Designing a minibinder against thioredoxin

The starting design is a helical, 75-residue minibinder that lays its first helix across a largely loop-built surface of thioredoxin from Pseudomonadota.

Target sequence: MVNNVTDSSFKNEVLESDLPVMVDFWAEWCGPCKMLIPIIDEISKELQDKVKVLKMNIDENPKTPSEYGIRSIPTIMLFKNGEQKDTKIGLQQKNSLLDWINKSI

Starting binder: DEERERRERRDRHERYALASGLNLLEYRRDEYGGDRERIRREKRRLVRRVRRQFEEMGLEPSEEYEREYDEIARQ

Predicted structure:
Amino acid sequence: MVNNVTDSSFKNEVLESDLPVMVDFWAEWCGPCKMLIPIIDEISKELQDKVKVLKMNIDENPKTPSEYGIRSIPTIMLFKNGEQKDTKIGLQQKNSLLDWINKSI
Amino acid sequence: DEERERRERRDRHERYALASGLNLLEYRRDEYGGDRERIRREKRRLVRRVRRQFEEMGLEPSEEYEREYDEIARQ
Repeated sequence: MVNNVTDSSFKNEVLESDLPVMVDFWAEWCGPCKMLIPIIDEISKELQDKVKVLKMNIDENPKTPSEYGIRSIPTIMLFKNGEQKDTKIGLQQKNSLLDWINKSI
Repeated sequence: DEERERRERRDRHERYALASGLNLLEYRRDEYGGDRERIRREKRRLVRRVRRQFEEMGLEPSEEYEREYDEIARQ
């Protein structure tokens, strides 16, 4: 199960993380977001020593999505050493995400 | 206050909901096989779904956003 991150915890949980961090931006009304969650859960387990995986509800946490220019969900953002490294927009297949993550970390 | 918070919630939903739905339609474009009637039907379903979301949240979309709905539903 992937943990939530909030506007208040983002600096500590994402920007100050020793590992690369993948953040899945989602909302309750977003069907494709819910389809992606089990895929993100699988990836989190498979890469638990290499990447930290979190999710952020954009309705409950409006500041961070705005700061990073997010315009649609699902959006998956990868952070490394306190910096945004790359972004994937929309529904993705598991193999595509794994390939993308491995090339980016 | 409550009016500013309601406006901010509306603005957020307008920012994300339609764009997210259109991205899904584009992702699934190959499944439709160029069937124009199916694509039109899926666009109308998207517009109806987003209208329902506003209603369930107790929000009124802006006039500008409603014109965008109508354009998408026609094509």

On binder helix 1, Tyr16 nestles among target Trp29, Ile58, Ile70, Arg71 and Ser72. Binder His13 and Ala17 also touch Trp29, as do Gln53 and Met57 from helix 2. Binder Arg15 and Ser20 hydrogen bond to the target backbone at Ile70 and Ile73, respectively, and binder Asn23 bonds to target Ser72. Binder Arg12 rests against target Pro62, Leu24 against target Pro32, and Tyr27 against target Leu91.

All structures and outcomes here are computed predictions, not laboratory measurements. Each variant is made from the best design so far, called the parent, and compared with it.

1. Q: What happens on mutating binder tyrosine 16 to isoleucine? A: Predicted affinity falls sharply, and the parent stays. Tyrosine spans target Trp29, Ile58 and the loop from Ile70 to Ser72, whereas the variant cannot be placed reliably. A shorter, branched side chain probably cannot fill the ring's space.

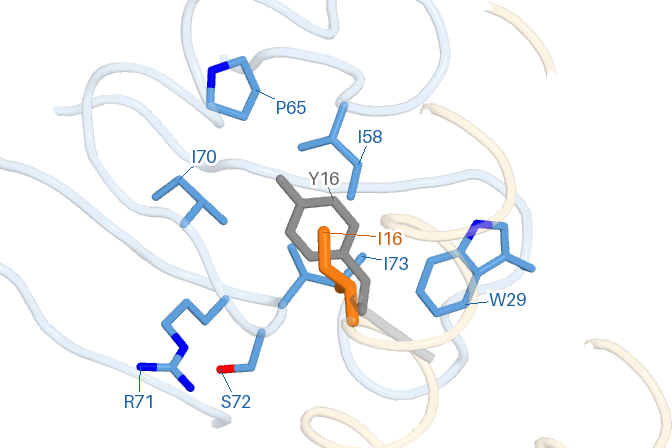
Tyrosine 16 to isoleucine, with the old side chain gray, the new one orange, and target residues including Trp29, Ile58 and Ile70 blue. Only one of the repeated predictions is pictured each time, with dashes for its possible hydrogen bonds; the discussion ignores those that don't recur across predictions.

2. Q: How does glutamine 53 to leucine fare in binder helix 2? A: It is strongly disfavored by the calculation and is dropped. Glutamine lies against target Trp29, but leucine yields no dependable binding arrangement. That contact alone does not explain so large a loss.

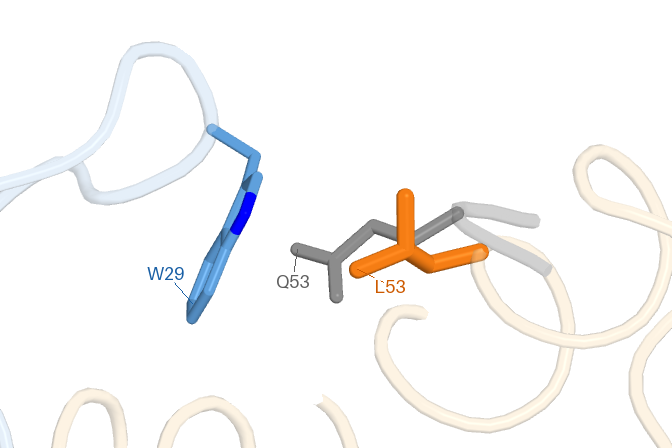
Glutamine 53 to leucine, beside target Trp29.

3. Q: What about leucine 24 to valine together with tyrosine 27 to tryptophan, both in helix 1? A: The pair is expected to hurt and is not kept. Valine still touches target Pro32, while tryptophan stays against target Leu91 and adds a hydrogen bond to its backbone. An added bond does not guarantee improvement, and neither mutation can be blamed separately.

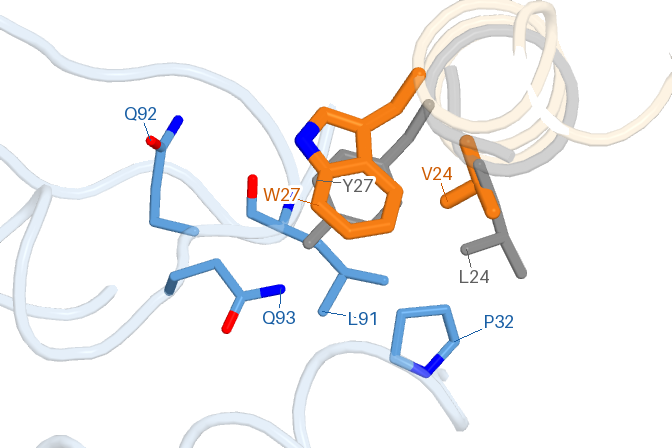
Leucine 24 to valine and tyrosine 27 to tryptophan, near target Pro32 and Leu91.

4. Q: What is the effect of serine 20 to phenylalanine in helix 1? A: The variant is predicted to bind far worse, so serine remains. Serine fits against target Ile73 and hydrogen bonds to its backbone, while with phenylalanine the binder's placement is uncertain. The ring cannot make that bond and is probably too bulky so close to the target's main chain.

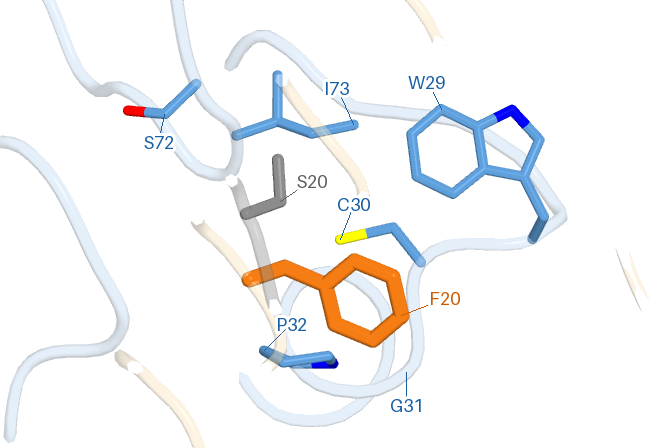
Serine 20 to phenylalanine, with target Trp29, Pro32 and Ile73.

5. Q: What follows from tyrosine 16 to proline? A: The predicted effect is strongly negative, and the parent stands. No convincing complex emerges. Proline removes the ring lying against target Trp29 and Ile58 and, lacking a backbone amide hydrogen, may also distort helix 1.

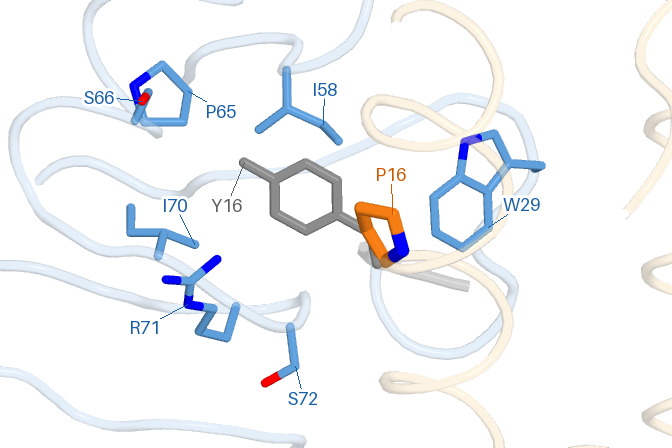
Tyrosine 16 to proline, overlaid on the parent's pose near target Trp29, Ile58 and Ile70.

6. Q: How does the binder respond to tyrosine 27 to valine? A: Predicted affinity falls steeply, and the mutation is discarded. Tyrosine leans on target Leu91, whereas the variant has no trustworthy position on the target. Valine is hydrophobic but may be too short to cover that leucine.

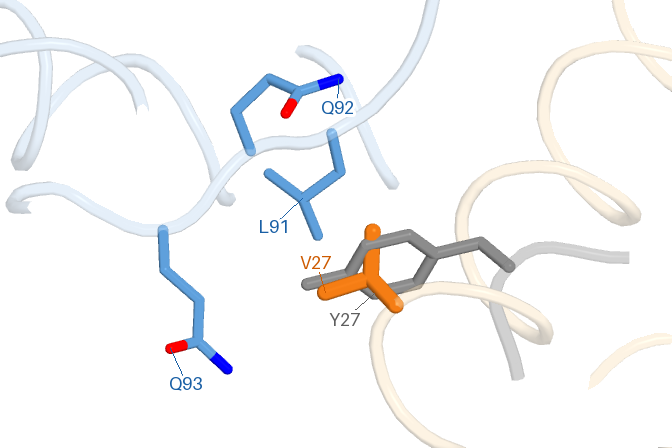
Tyrosine 27 to valine, near target Leu91, Gln92 and Gln93.

7. Q: What does leucine 24 to phenylalanine do? A: Predicted affinity rises, and this variant becomes the parent. Leucine touches only target Pro32, while phenylalanine also reaches target Met35 and Leu91. Fuller coverage of this nonpolar patch probably outweighs the contact lost between binder Tyr16 and target Ser72.

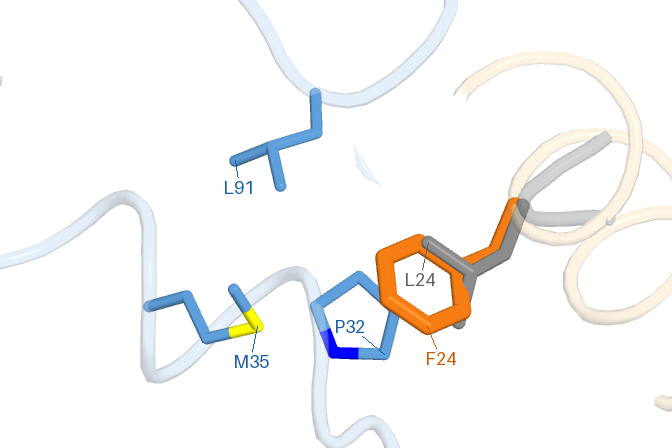
Leucine 24 to phenylalanine, with target Pro32, Met35 and Leu91.

8. Q: What comes of tyrosine 16 to serine? A: It is expected to hurt badly, so tyrosine stays. The parent's ring contacts target Trp29, Ile58, Ile70 and Arg71, but the variant finds no reliable fit. A hydroxyl on a short side chain appears to be no substitute for the ring's reach and surface.

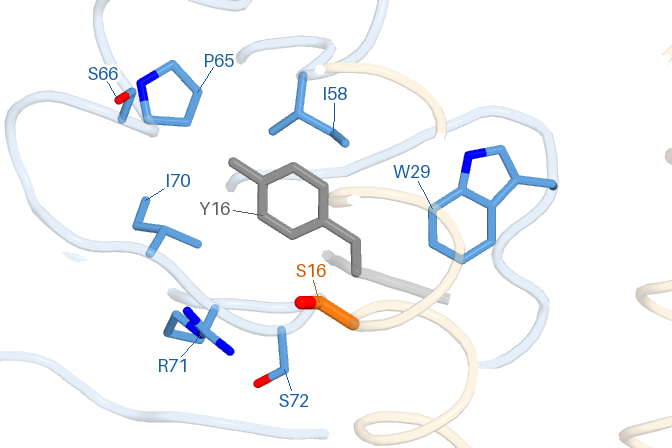
Tyrosine 16 to serine, overlaid on the parent's pose near target Trp29, Ile58 and Arg71.

9. Q: What happens with methionine 57 to lysine in helix 2? A: The mutation is favored by the calculation and joins Phe24 in the parent. Methionine's contact with target Trp29 gives way to a salt bridge with target Asp59, and binder Ala17 also loses touch with Trp29. Pairing a long, positive side chain with the acidic residue plausibly more than repays those losses.

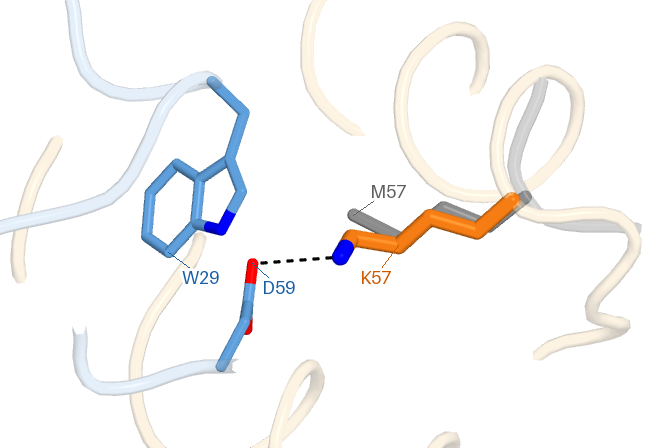
Methionine 57 to lysine, beside target Trp29 and Asp59.

10. Q: How does asparagine 23 to aspartate fare in helix 1? A: Predicted affinity is essentially unchanged, and the parent is retained. Both side chains hydrogen bond to target Ser72. They are similar in size and each offers an accepting oxygen, which may be why the added charge matters little.

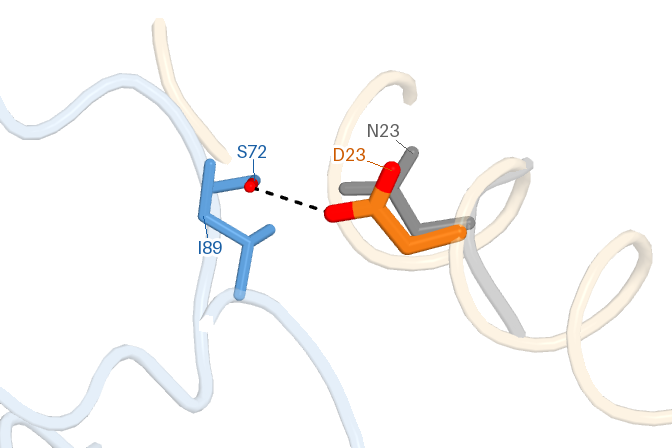
Asparagine 23 to aspartate, near target Ser72 and Ile89.

11. Q: What if histidine 13 to phenylalanine, in helix 1, accompanies asparagine 23 to aspartate? A: The pair is predicted to bind much worse and is set aside. Phenylalanine touches target Trp29 as histidine does, and the bond to target Ser72 persists, so the contacts offer no explanation. Since aspartate alone is neutral, the loss likely comes from Phe13 or from the combination.

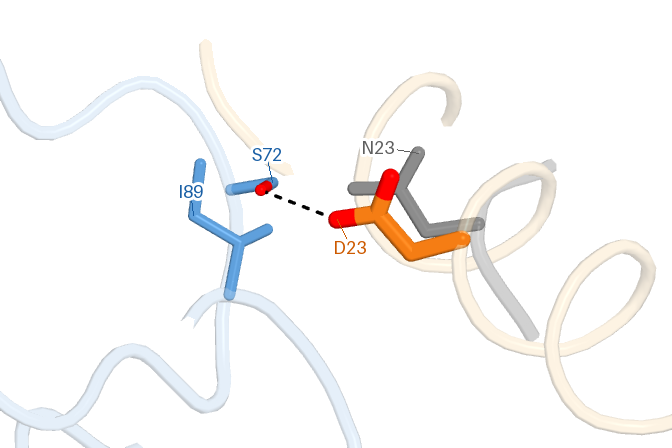
The asparagine 23 to aspartate mutation, with target Ser72 and Ile89.

12. Q: What if tyrosine 69 to methionine, in helix 3, accompanies asparagine 23 to aspartate? A: The predicted effect is positive, and both mutations enter the parent. Aspartate keeps the bond to target Ser72, and neither residue at binder position 69 touches the target consistently. Aspartate's neutrality alone points to Met69 or the pairing, perhaps acting through the binder's own fold, though the contacts do not show how.

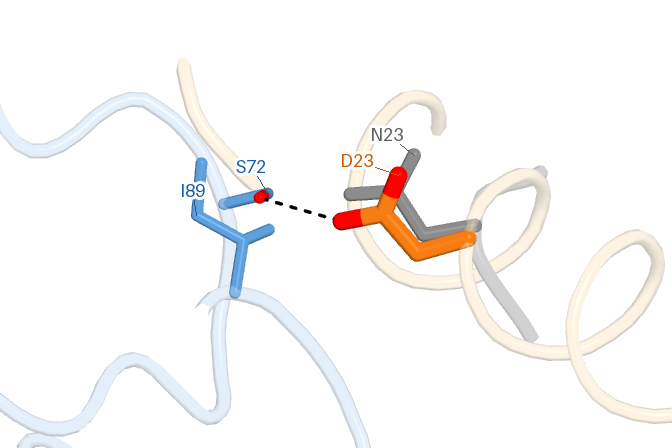
Asparagine 23 to aspartate, alongside target Ser72 and Ile89.

13. Q: What is the result of histidine 13 to isoleucine? A: The calculation heavily disfavors it, and histidine stays. Histidine sits against target Trp29, while the isoleucine variant cannot be positioned with confidence. Together with the Phe13 variant, this suggests that histidine's polarity or particular shape matters more than hydrophobicity.

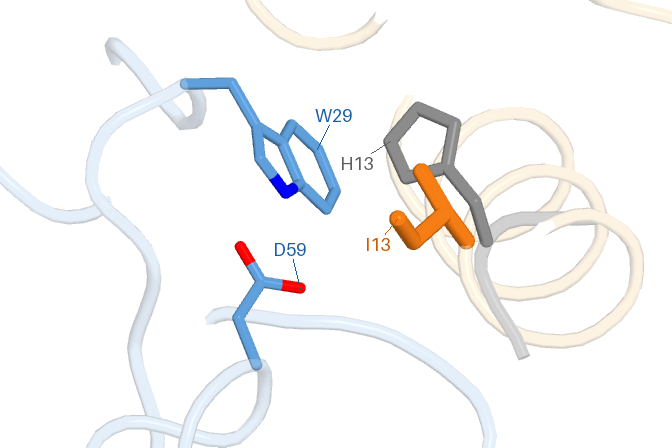
Histidine 13 to isoleucine, near target Trp29 and Asp59.

14. Q: What about arginine 12 to glycine in helix 1, plus lysine 57 to asparagine in helix 2? A: Predicted affinity falls a long way, and neither is kept. The contact with target Pro62 and the salt bridge to target Asp59 both vanish, although binder Ala17 now touches target Trp29 and binder Ser20 meets target Ser72. Either loss could contribute, as could glycine loosening the helix.

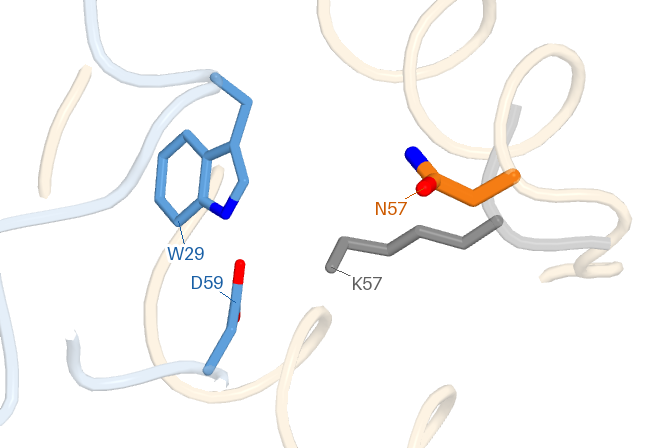
Lysine 57 to asparagine, beside target Trp29 and Asp59.

15. Q: How does tyrosine 16 to leucine compare? A: It is predicted to bind far worse and is dropped. Leucine keeps target Trp29, Ile58 and Arg71 within reach and gains Ser72, but loses Ile70. Touching similar neighbors apparently does not reproduce the fit of a long, flat aromatic side chain.

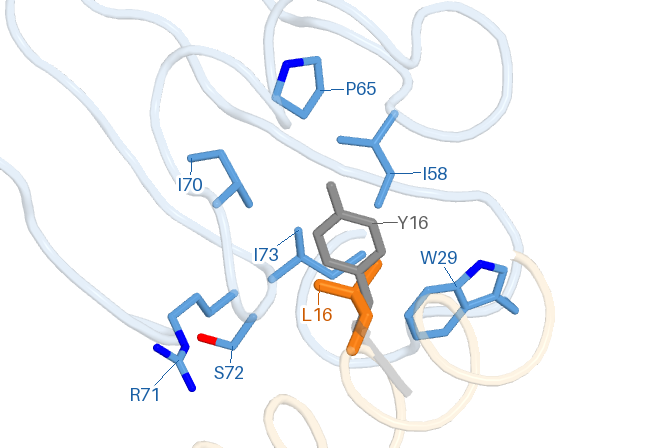
Tyrosine 16 to leucine, among target Trp29, Ile58, Ile70, Arg71 and Ser72.

16. Q: What does alanine 19 to glycine do in helix 1? A: The predicted effect is about neutral, so the parent keeps alanine. Alanine only grazes target Arg71 and Ser72, and glycine just brushes Ser72. The methyl group seems to add little to the interface.

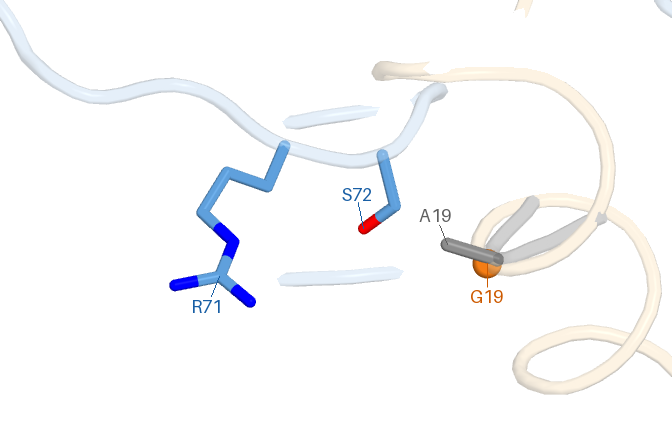
Alanine 19 to glycine, near target Arg71 and Ser72.

The best design overall is variant 12, carrying Asp23, Phe24, Lys57 and Met69. It is predicted to bind far better than the starting design, and its interface is modelled with confidence.

Final binder: DEERERRERRDRHERYALASGLDFLEYRRDEYGGDRERIRREKRRLVRRVRRQFEEKGLEPSEEYEREMDEIARQ

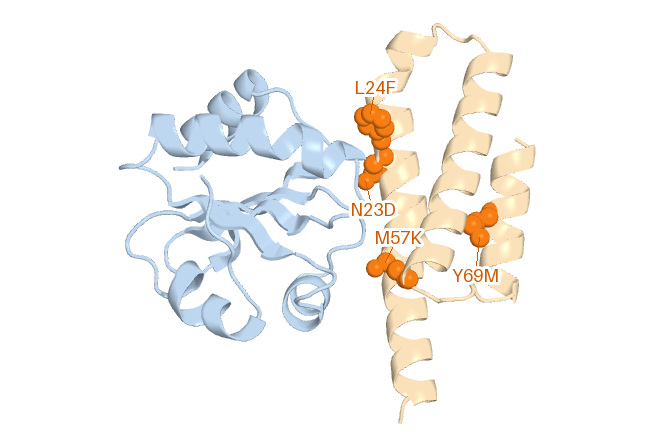
The whole final complex, with the target pale blue, the binder pale orange, and side chains that differ from the start as orange spheres.

Against this target, the predictions favor a helix that presents aromatic side chains to the loops and adjoining nonpolar surface. On the binder, that means tyrosine at 16 against target Trp29, Ile58, Ile70 and Arg71, phenylalanine at 24 across target Pro32, Met35 and Leu91, and tyrosine at 27 on target Leu91. Between them, they favor small hydrogen-bonding residues: serine at 20 for the backbone of target Ile73, and aspartate or asparagine at 23 for target Ser72.

Around target Trp29, the calculation prefers polar binder residues, with His13 and Gln53 touching the ring and Lys57 pairing with target Asp59. Binder Arg12 and Met69 also belong to the favored design, though the evidence for each comes only from paired mutations.

The predictions argue against smaller, nonaromatic residues at binder positions 16 and 27, a bulky ring at 20, hydrophobic replacements at 13 and 53, and removing Arg12 and Lys57 together.